The target was UPF0235 protein ENG10_03385 from a Candidatus Bathyarchaeota archaeon.

Target sequence: MKNSECAVSIKETKEGTIIKVYVKPKSKRFSIKFENNEIIVHCTEPPIKGRANREIEKKLSKIFKVKTIILSGHSSQHKYILIQGLSFEKVKHVLSNFESKGRTVSS

Starting nanobody, numbered sequentially along the chain: DVQLVESGGGVVQPGGSLRLSCVASGYTSGLGEMGWYRQAPGKEREKVAHIVRFAFPEYADSAKGRFTISRDESKNTVYLQMNSLRPEDTAAYYCRANNAFSRKDYWGQGTLVTVSS

Predicted complex (target, then binder):
């Protein structure tokens, strides 16, 4: 993940760090990728009855080991997600390590 | 629940400026998104701008370069600074807030902006 992409899609606040993501549901596995200066979150659940949103919050909370909350875009593929209590640098570090590994083990 | 009270509307000449304020009261810690919509006579209500928490402003094309949204955490207030106003900006402006957990929308009663010579 490039530093210029971090500045556009990741911003630290008093509550933690907010990331802007684009969600691709109904994927074969959960993963995080970077394309066109965007953070792409692939999730496995369909985007119905909040299933994709719950998977995203659950998986990201496990990856970051803190609570994550969709702040905006619950009904949109473009979402803003708060990663509670973590700094910009910590969030950037975790995302870079996860991307290089290529996937998360399911629940 | 959340209550939203707008202020700052009025009559201004083309090229002028106005600053709208929206004070949120009640349970405001759950609000993830706040913003401004407007409705001109005979038209559908349209988004003008929103801000996610205190960090990510986003603008409709009609507002880019002329309007600035900001949010003051300590005052539970969102602002819309409107510069270079044009007659087509004449509308009722409504504050909206959305709770990130319940996804419930809250709306203010609106404040009227009239841009005319």
């Amino acid at each position: 993940m490039k530093n210029s992409e971090c500045a556009v899609s990741i911003k630290e606040t008093k509550e933690g760090t907010i990331i802007k993501v684009y969600v691709k549901p109904k994927s074969k596995r959960f993963s995080i990728k970077f394309e066109n200066n965007e953070i792409i979150v692939h999730c496995t659940e369909p985007p119905i009855k909040g299933r994709a949103n719950r998977e995203i919050e659950k998986k990201l909370s496990k990856i970051f080991k803190v609570k994550t909350i969709i702040l905006s875009g619950h009904s949109s593929q473009h979402k803003y997600i708060l990663i509670q209590g973590l700094s910009f640098e910590k969030v950037k570090h975790v995302l870079s390590n996860f991307e290089s590994k290529g996937r998360t083990v399911s629940s | 629940d959340v209550q939203l009270v707008e202020s700052g509307g009025g009559v201004v000449q083309p090229g002028g400026s106005l600053r709208l304020s929206c004070v949120a009261s009640g349970y405001t810690s759950g609000l993830g998104e706040m913003g401004w919509y407007r409705q001109a006579p005979g038209k559908e209500r349209e988004k003008v701008a929103h801000i996610v928490r205190f960090a990510f402003p986003e603008y409709a094309d009609s507002a880019k370069g002329r309007f600035t949204i900001s949010r003051d955490e300590s005052k539970n207030t969102v602002y819309l600074q409107m510069n270079s106003l044009r007659p087509e900006d004449t509308a009722a402006y409504y504050c909206r807030a959305n709770n990130a957990f319940s996804r419930k929308d809250y709306w203010g009663q609106g404040t009227l902006v009239t841009v005319s010579s």

All structures and binding effects described here were predicted by computer, not measured in a laboratory.

Due to p.Arg53Tyr, p.Ala100Ile and p.Phe101Leu, the first variant's predicted interaction was undermined relative to the starting design, the initial incumbent. The binder's Arg53, in CDR2, had formed a salt bridge with the target's Glu15, which tyrosine cannot do. In CDR3, Ala100 and Phe101 had rested on the target's Leu71 and Ile69, respectively. The variant had no reliable pose, so its contacts were unknown.

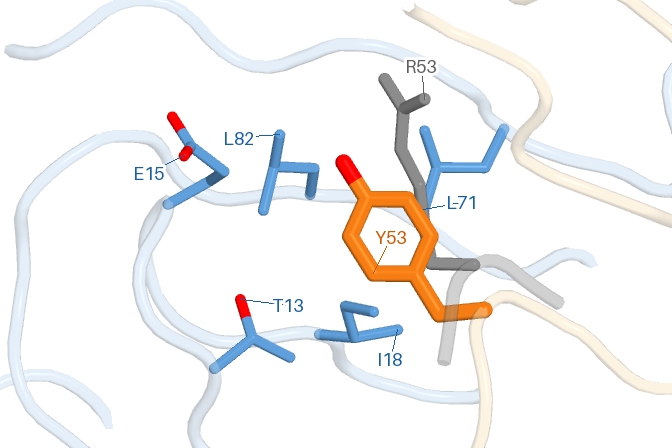
p.Arg53Tyr near the target's Glu15, Ile18 and Leu71, with the old side chain gray, the new one orange and target residues blue. Throughout, dashed lines are the polar contacts of just the one model drawn; the text follows the consensus of the predictions, so the two can differ.

With p.Glu33Asp, p.Val52Met and p.Phe56Leu, binding would probably be compromised. The binder's Glu33, in CDR1, had hydrogen-bonded to the target's Ser72. In CDR2, Val52 had fitted against the target's Leu71, Ser72 and Tyr80, and Phe56 against its Lys11, Ile18 and Tyr80. A shorter acid and two reshaped hydrophobic side chains may have spoiled that fit, but no dependable pose emerged.

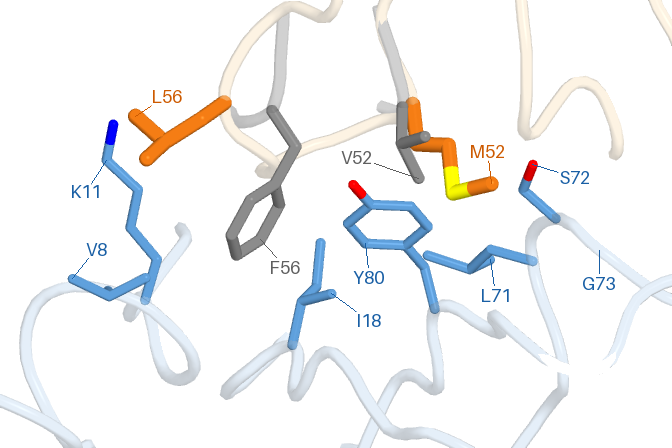
p.Val52Met and p.Phe56Leu overlaid on the incumbent's pose, near the target's Ile18, Leu71 and Tyr80.

For the variant carrying p.Phe56Ile, p.Glu58Leu and p.Arg103Phe, the modelled interaction suffered. Leucine could not replace the hydrogen bond from the binder's Glu58, in CDR2, to the target's Tyr80. The edits also removed the ring at 56 and the CDR3 arginine that had lain against the target's His74. With the placement uncertain, no single loss could be blamed.

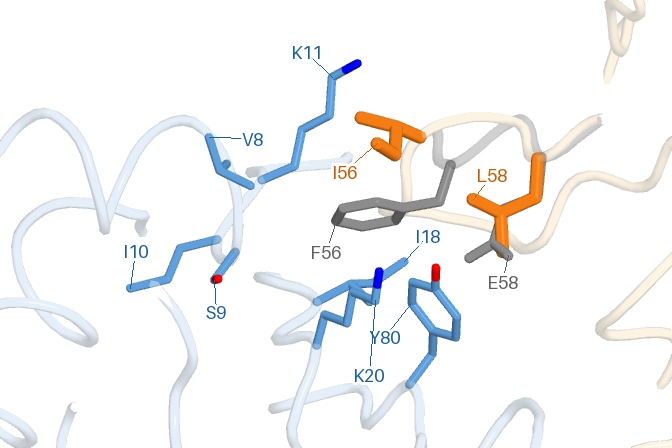
p.Phe56Ile and p.Glu58Leu overlaid on the incumbent's pose, near the target's Lys11, Lys20 and Tyr80.

The effect of p.Arg53Gly, p.Asn99Asp and p.Arg103Tyr was to reduce predicted target engagement. The binder's Asn99, in CDR3, had made no lasting contact, but both arginines had. Glycine left nothing to pair with the target's Glu15 or cover its Ile18 and Leu71, a plausible cost, although the complex could not be modelled with confidence.

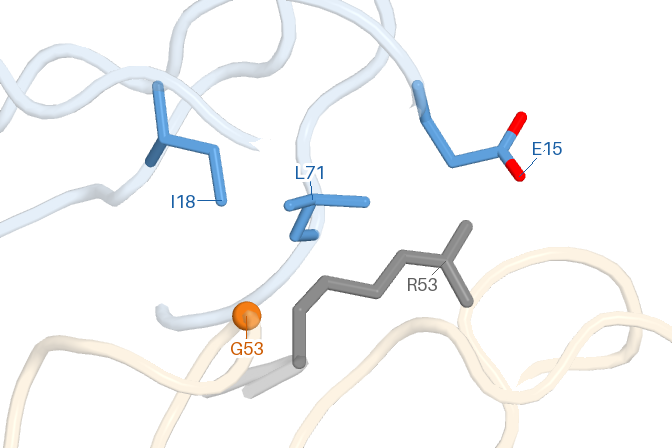
p.Arg53Gly beside the target's Glu15, Ile18 and Leu71.

For computed binding, the combination of p.Glu33Asp, p.Phe101Trp and p.Arg103Gln was detrimental. Aspartate is one carbon shorter than glutamate and might not have reached the target's Ser72, while tryptophan put a bulkier ring where the binder had met the target's Ile69. Without a trustworthy pose, both explanations remained guesses.

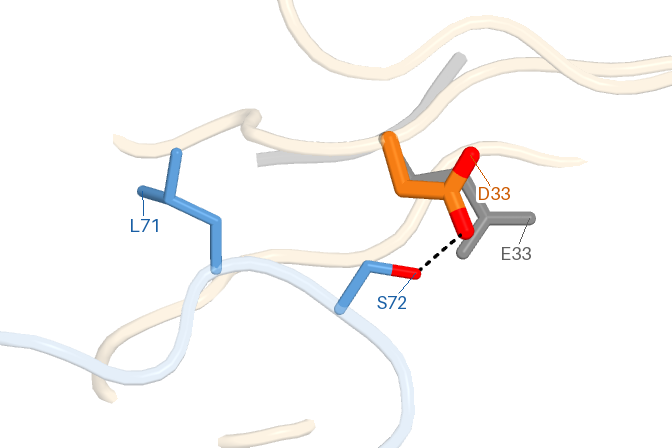
p.Glu33Asp beside the target's Leu71 and Ser72.

It seemed from the prediction that p.Val52Thr, p.Arg53Val and p.Phe56Tyr together were unfavorable to binding. They added hydroxyl groups at two binder positions that had touched the target's Tyr80 and nearby hydrophobic residues, and removed the charge facing its Glu15. Burying a hydroxyl without a partner is generally costly, but the pose was too uncertain to show whether that happened.

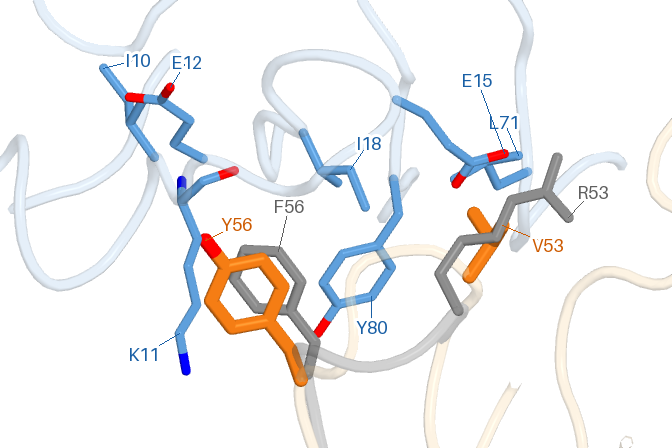
p.Arg53Val and p.Phe56Tyr overlaid on the incumbent's pose, near the target's Glu15, Ile18 and Tyr80.

Due to p.Arg53Ala, p.Phe56Tyr and p.Arg103Lys, the modelled interaction weakened, and no clear binding arrangement was found. Lysine preserved the positive charge at binder position 103, and tyrosine preserved a ring at 56. Alanine was the least conservative edit, giving up both the reach and the charge needed for the target's Glu15, though its effect was not isolated.

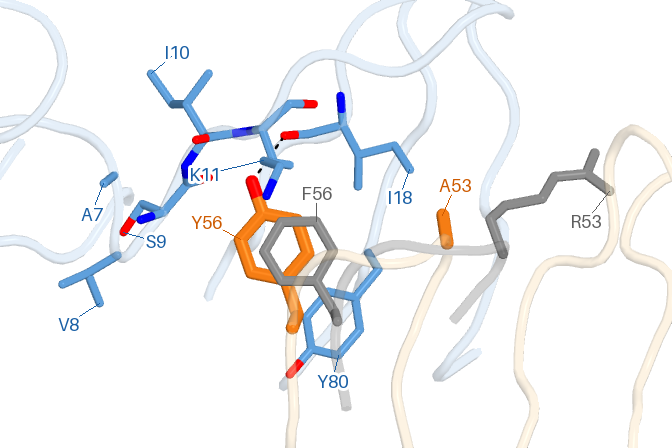
p.Phe56Tyr and p.Arg53Ala, with the target's Lys11, Ile18 and Tyr80.

If p.Gly32Met, p.Ala55Lys and p.Arg103Leu were introduced, binding would be expected to decline. The binder's Gly32, in CDR1, had only grazed the target's Leu71. Ala55, in CDR2, had sat against the target's Lys11 and made a backbone hydrogen bond to it. A lysine there could have brought like charges together, but there was no credible pose to check.

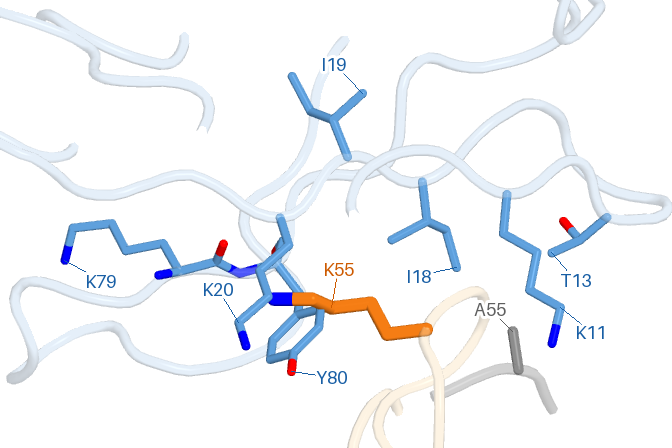
p.Ala55Lys overlaid on the incumbent's pose, near the target's Lys11, Thr13 and Lys20.

With p.Glu58Val, p.Ala100Leu and p.Arg103Ser, the variant's predicted interaction deteriorated. Valine removed the binder's hydrogen-bonding group facing the target's Tyr80, and serine offered little surface to its His74. The binder's Ala100 had been close enough to that histidine for a backbone hydrogen bond, so leucine may have crowded the site. The new contacts could not be established.

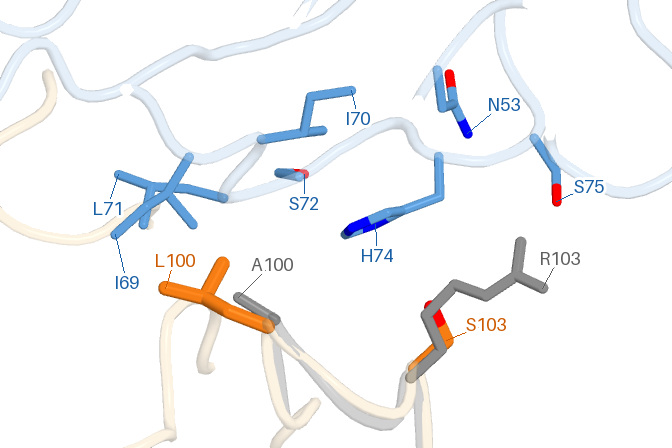
p.Ala100Leu and p.Arg103Ser overlaid on the incumbent's pose, near the target's Leu71, His74 and Ser75.

Under p.Gly32Tyr, p.Phe56Ile and p.Ala100Phe, computed engagement fell below the incumbent's. Two very small binder residues beside the target's Leu71 became aromatic, while the existing ring at 56 was removed. Crowding at one site and poorer coverage at the other were both possible, but the model settled on no convincing pose.

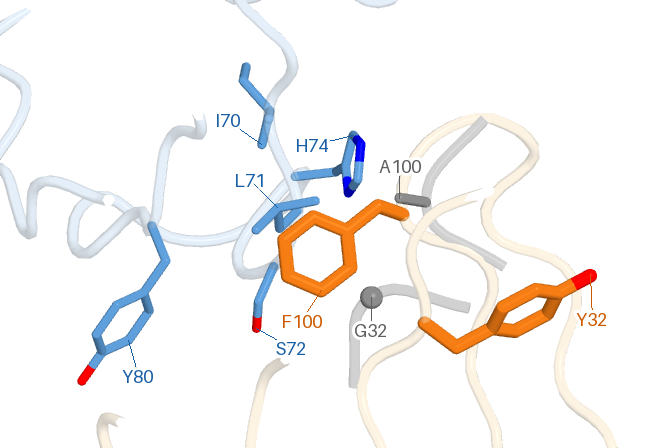
p.Ala100Phe and p.Gly32Tyr overlaid on the incumbent's pose, near the target's Leu71, Ser72 and His74.

On its own, p.Arg53Phe was detrimental to predicted binding and left the pose unresolved. Phenylalanine could in principle cover the target's Ile18 and Leu71, but could not pair with its Glu15. Every replacement at binder position 53 had removed the positive charge and fared worse, suggesting that the salt bridge mattered.

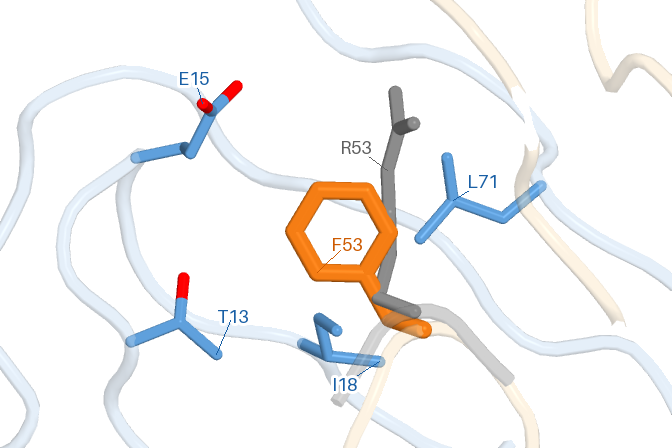
p.Arg53Phe beside the target's Glu15, Ile18 and Leu71.

It seemed that p.Phe54Asp, placed in the incumbent, was strongly favorable to modelled binding, and this variant became the new incumbent. The binder's Phe54, in CDR2, had made no persistent contact, and aspartate only brushed the target's Thr13. The gains lay elsewhere: the binder's His50 hydrogen-bonded to the target's Tyr80, and Phe56 extended onto the target's Ile10 and Lys20. Replacing an unused hydrophobic ring with a small charged group may have let the loop seat better, since the aspartate's own contact hardly explained so large a change.

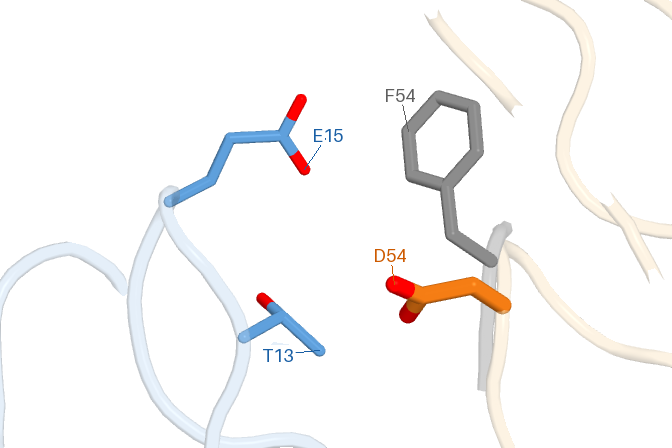
p.Phe54Asp near the target's Thr13 and Glu15.

Due to p.His50Phe, p.Asn98Gly and p.Ser102Thr, the predicted interaction was reinforced, and all three were carried forward. At binder position 50, in CDR2, the hydrogen bond to the target's Tyr80 gave way to packing between rings, and the binder's Glu58 also settled against that tyrosine. CDR3 positions 98 and 102 had no steady contact before or after. Better enclosure of Tyr80 was a reasonable explanation, though the CDR3 edits could have helped through loop shape.

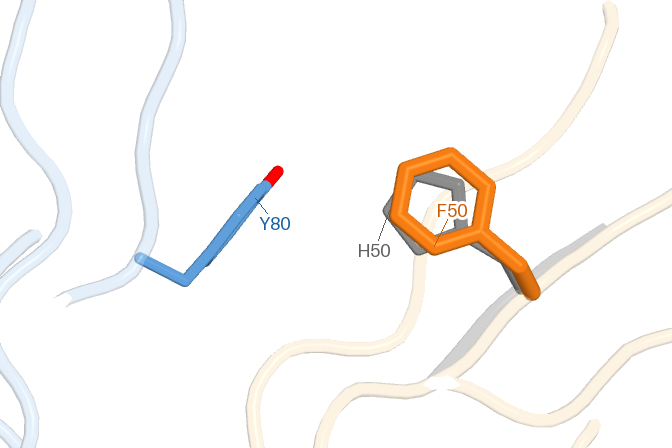
p.His50Phe beside the target's Tyr80.

With p.Gly32Glu, p.Phe56Trp and p.Arg103Gly, binding would probably be severely compromised. The binder's Glu32 leaned on the target's Leu71, and Trp56 added the target's Ile19 to the phenylalanine's contacts. However, Gly103 lost the arginine's contact with the target's His74 and its hydrogen bond to Ser75. The binder's Ala55 and Phe101 also stopped packing against the target's Lys11 and Ile69. Those losses apparently outweighed the gains.

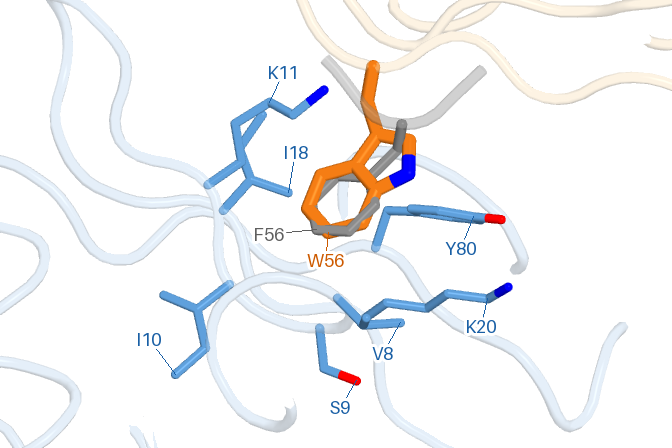
p.Phe56Trp among the target's Ile10, Lys11, Ile18, Lys20 and Tyr80.

For the variant combining p.Gly32Ala, p.Pro57Ala and p.Phe101Tyr, the computed interaction benefited, making it the incumbent. Alanine's methyl group turned a glancing contact with the target's Leu71 into real packing, and the binder's Glu33 now also pressed against the target's Ser72. Tyr101 kept a ring on the target's Ile69. The binder lost a faint touch between CDR2 position 57 and the target's Lys11, along with Ala100's backbone hydrogen bond to the target's His74. A snugger CDR1 may have compensated, but no edit was tested alone.

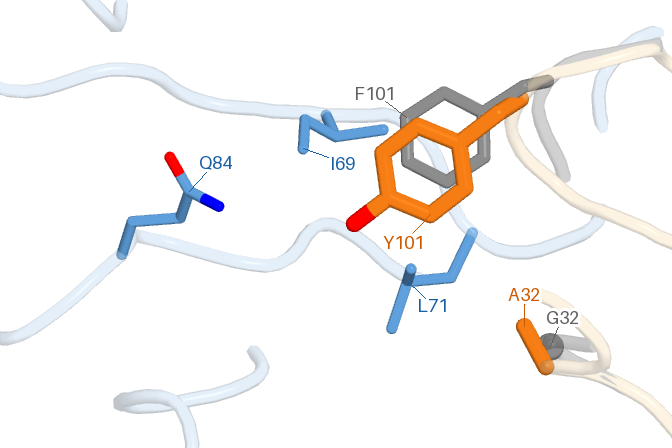
p.Phe101Tyr and p.Gly32Ala with the target's Ile69, Leu71 and Gln84.

The effect of p.Phe56Asp was a large drop in predicted engagement. The binder's Phe56 had spanned the target's Ser9, Ile10, Lys11, Ile18, Lys20 and Tyr80, whereas aspartate made only a salt bridge with Lys11. Its neighbors rearranged: Asp54 gained a backbone hydrogen bond to that lysine, and Ala55 shifted its packing from the lysine to the target's Tyr80. Charge pairing seemed a poor substitute for a ring covering this patch.

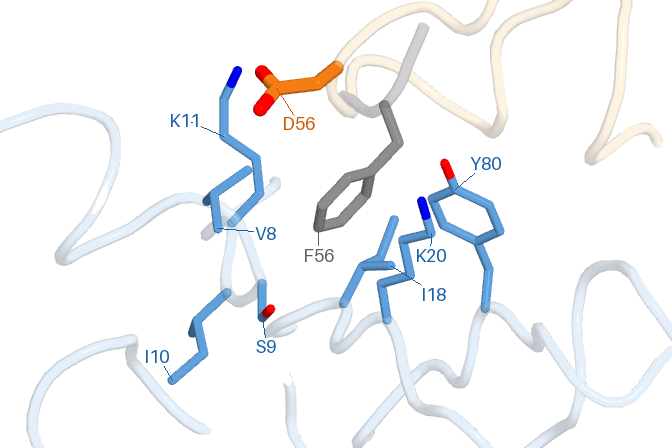
p.Phe56Asp among the target's Lys11, Ile18, Lys20 and Tyr80.

For modelled binding, p.Phe50Val, p.Tyr101Ile and p.Arg103Tyr were jointly detrimental. The binder's Val50 no longer held the target's Tyr80, and Ile101 no longer held its Ile69, while Tyr103 maintained contact with its His74. The two branched side chains were hydrophobic but probably lacked the reach of the rings they replaced.

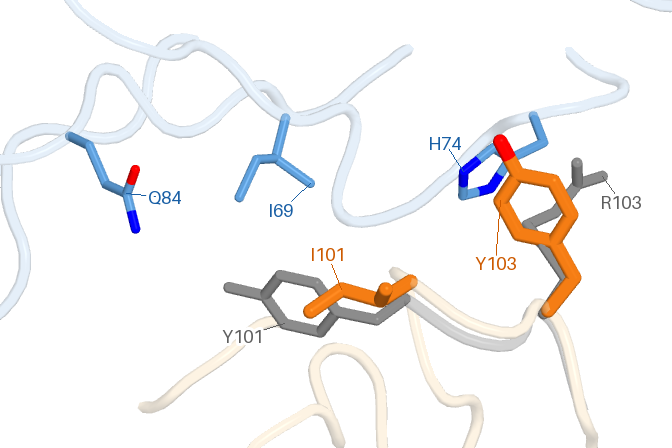
p.Arg103Tyr and p.Tyr101Ile with the target's Ile69, His74 and Gln84.

The prediction suggested that p.Phe56Leu alone was unfavorable to binding. Leucine retained contact with the target's Lys11, Ile18 and Tyr80 but lost Ser9, Ile10 and Lys20. The setback was smaller than with aspartate, consistent with this binder position needing both hydrophobic character and a broad surface.

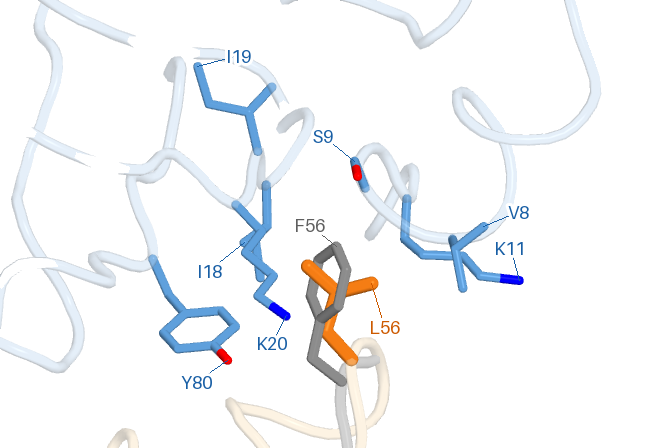
p.Phe56Leu near the target's Ser9, Lys11, Ile18, Lys20 and Tyr80.

Due to p.Phe56Trp, p.Glu58Asp and p.Arg103Tyr, the predicted interaction was undermined. The binder's Trp56 additionally reached the target's Val8 and Ile19, and Tyr103 stayed against its His74. Asp58 kept the glutamate's salt bridge to the target's Lys20 and hydrogen bond to Tyr80, but no longer packed on that ring. The binder's Arg53 and Ala55 lost their packing on the target's Ile18 and Lys11. Ala55 had lost the same contact in the other tryptophan variant, hinting that the larger ring displaced its neighbors.

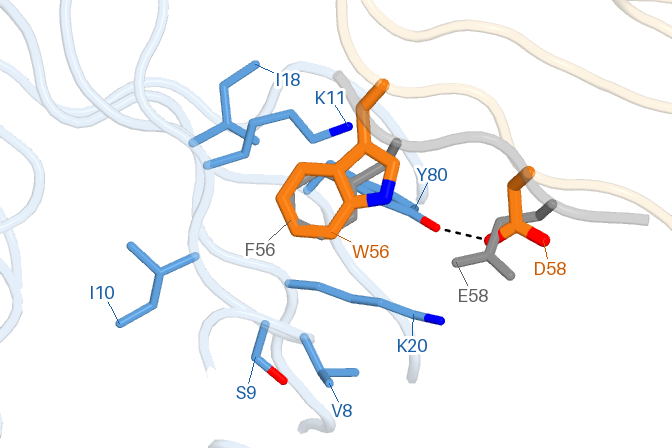
p.Phe56Trp and p.Glu58Asp among the target's Val8, Lys11, Ile18, Lys20 and Tyr80.

The best design overall carried p.Gly32Ala, p.His50Phe, p.Phe54Asp, p.Pro57Ala, p.Asn98Gly, p.Phe101Tyr and p.Ser102Thr. It was predicted to bind far better than the starting nanobody, with a confidently modelled interface.

Final sequence: DVQLVESGGGVVQPGGSLRLSCVASGYTSGLAEMGWYRQAPGKEREKVAFIVRDAFAEYADSAKGRFTISRDESKNTVYLQMNSLRPEDTAAYYCRAGNAYTRKDYWGQGTLVTVSS

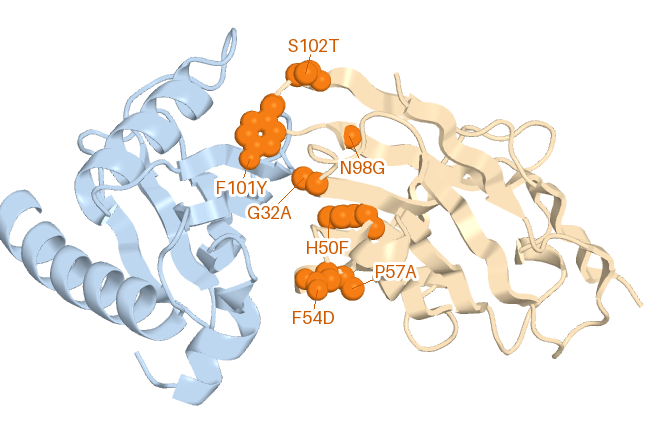
The whole final complex, with the target pale blue, the binder pale orange and side chains that differ from the start as orange spheres.

Against this target, the predictions favored an interface carried mainly by CDR2. The clearest preferences were phenylalanine at binder position 56, across the target's Lys11, Ile18, Lys20 and Tyr80, arginine at 53, opposite the target's Glu15, and aspartate rather than phenylalanine at 54. With less direct evidence, they favored surrounding the target's Tyr80 with the binder's Phe50, Val52 and Glu58, the last also pairing with the target's Lys20. Small alanines suited binder positions 32 and 100, beside the target's Leu71, and 55, beside its Lys11. The binder's Glu33, an aromatic ring at 101 and Arg103 completed the interface at the target's Ser72, Ile69 and His74, respectively.

The predictions argued against removing the charge at binder position 53 or making 56 smaller or acidic. More tentatively, because those edits came in groups, they disfavored tryptophan at 56, bulky residues at 32, 55 and 100, shorter acids at 33 and 58, and loss of the rings at 50 and 101.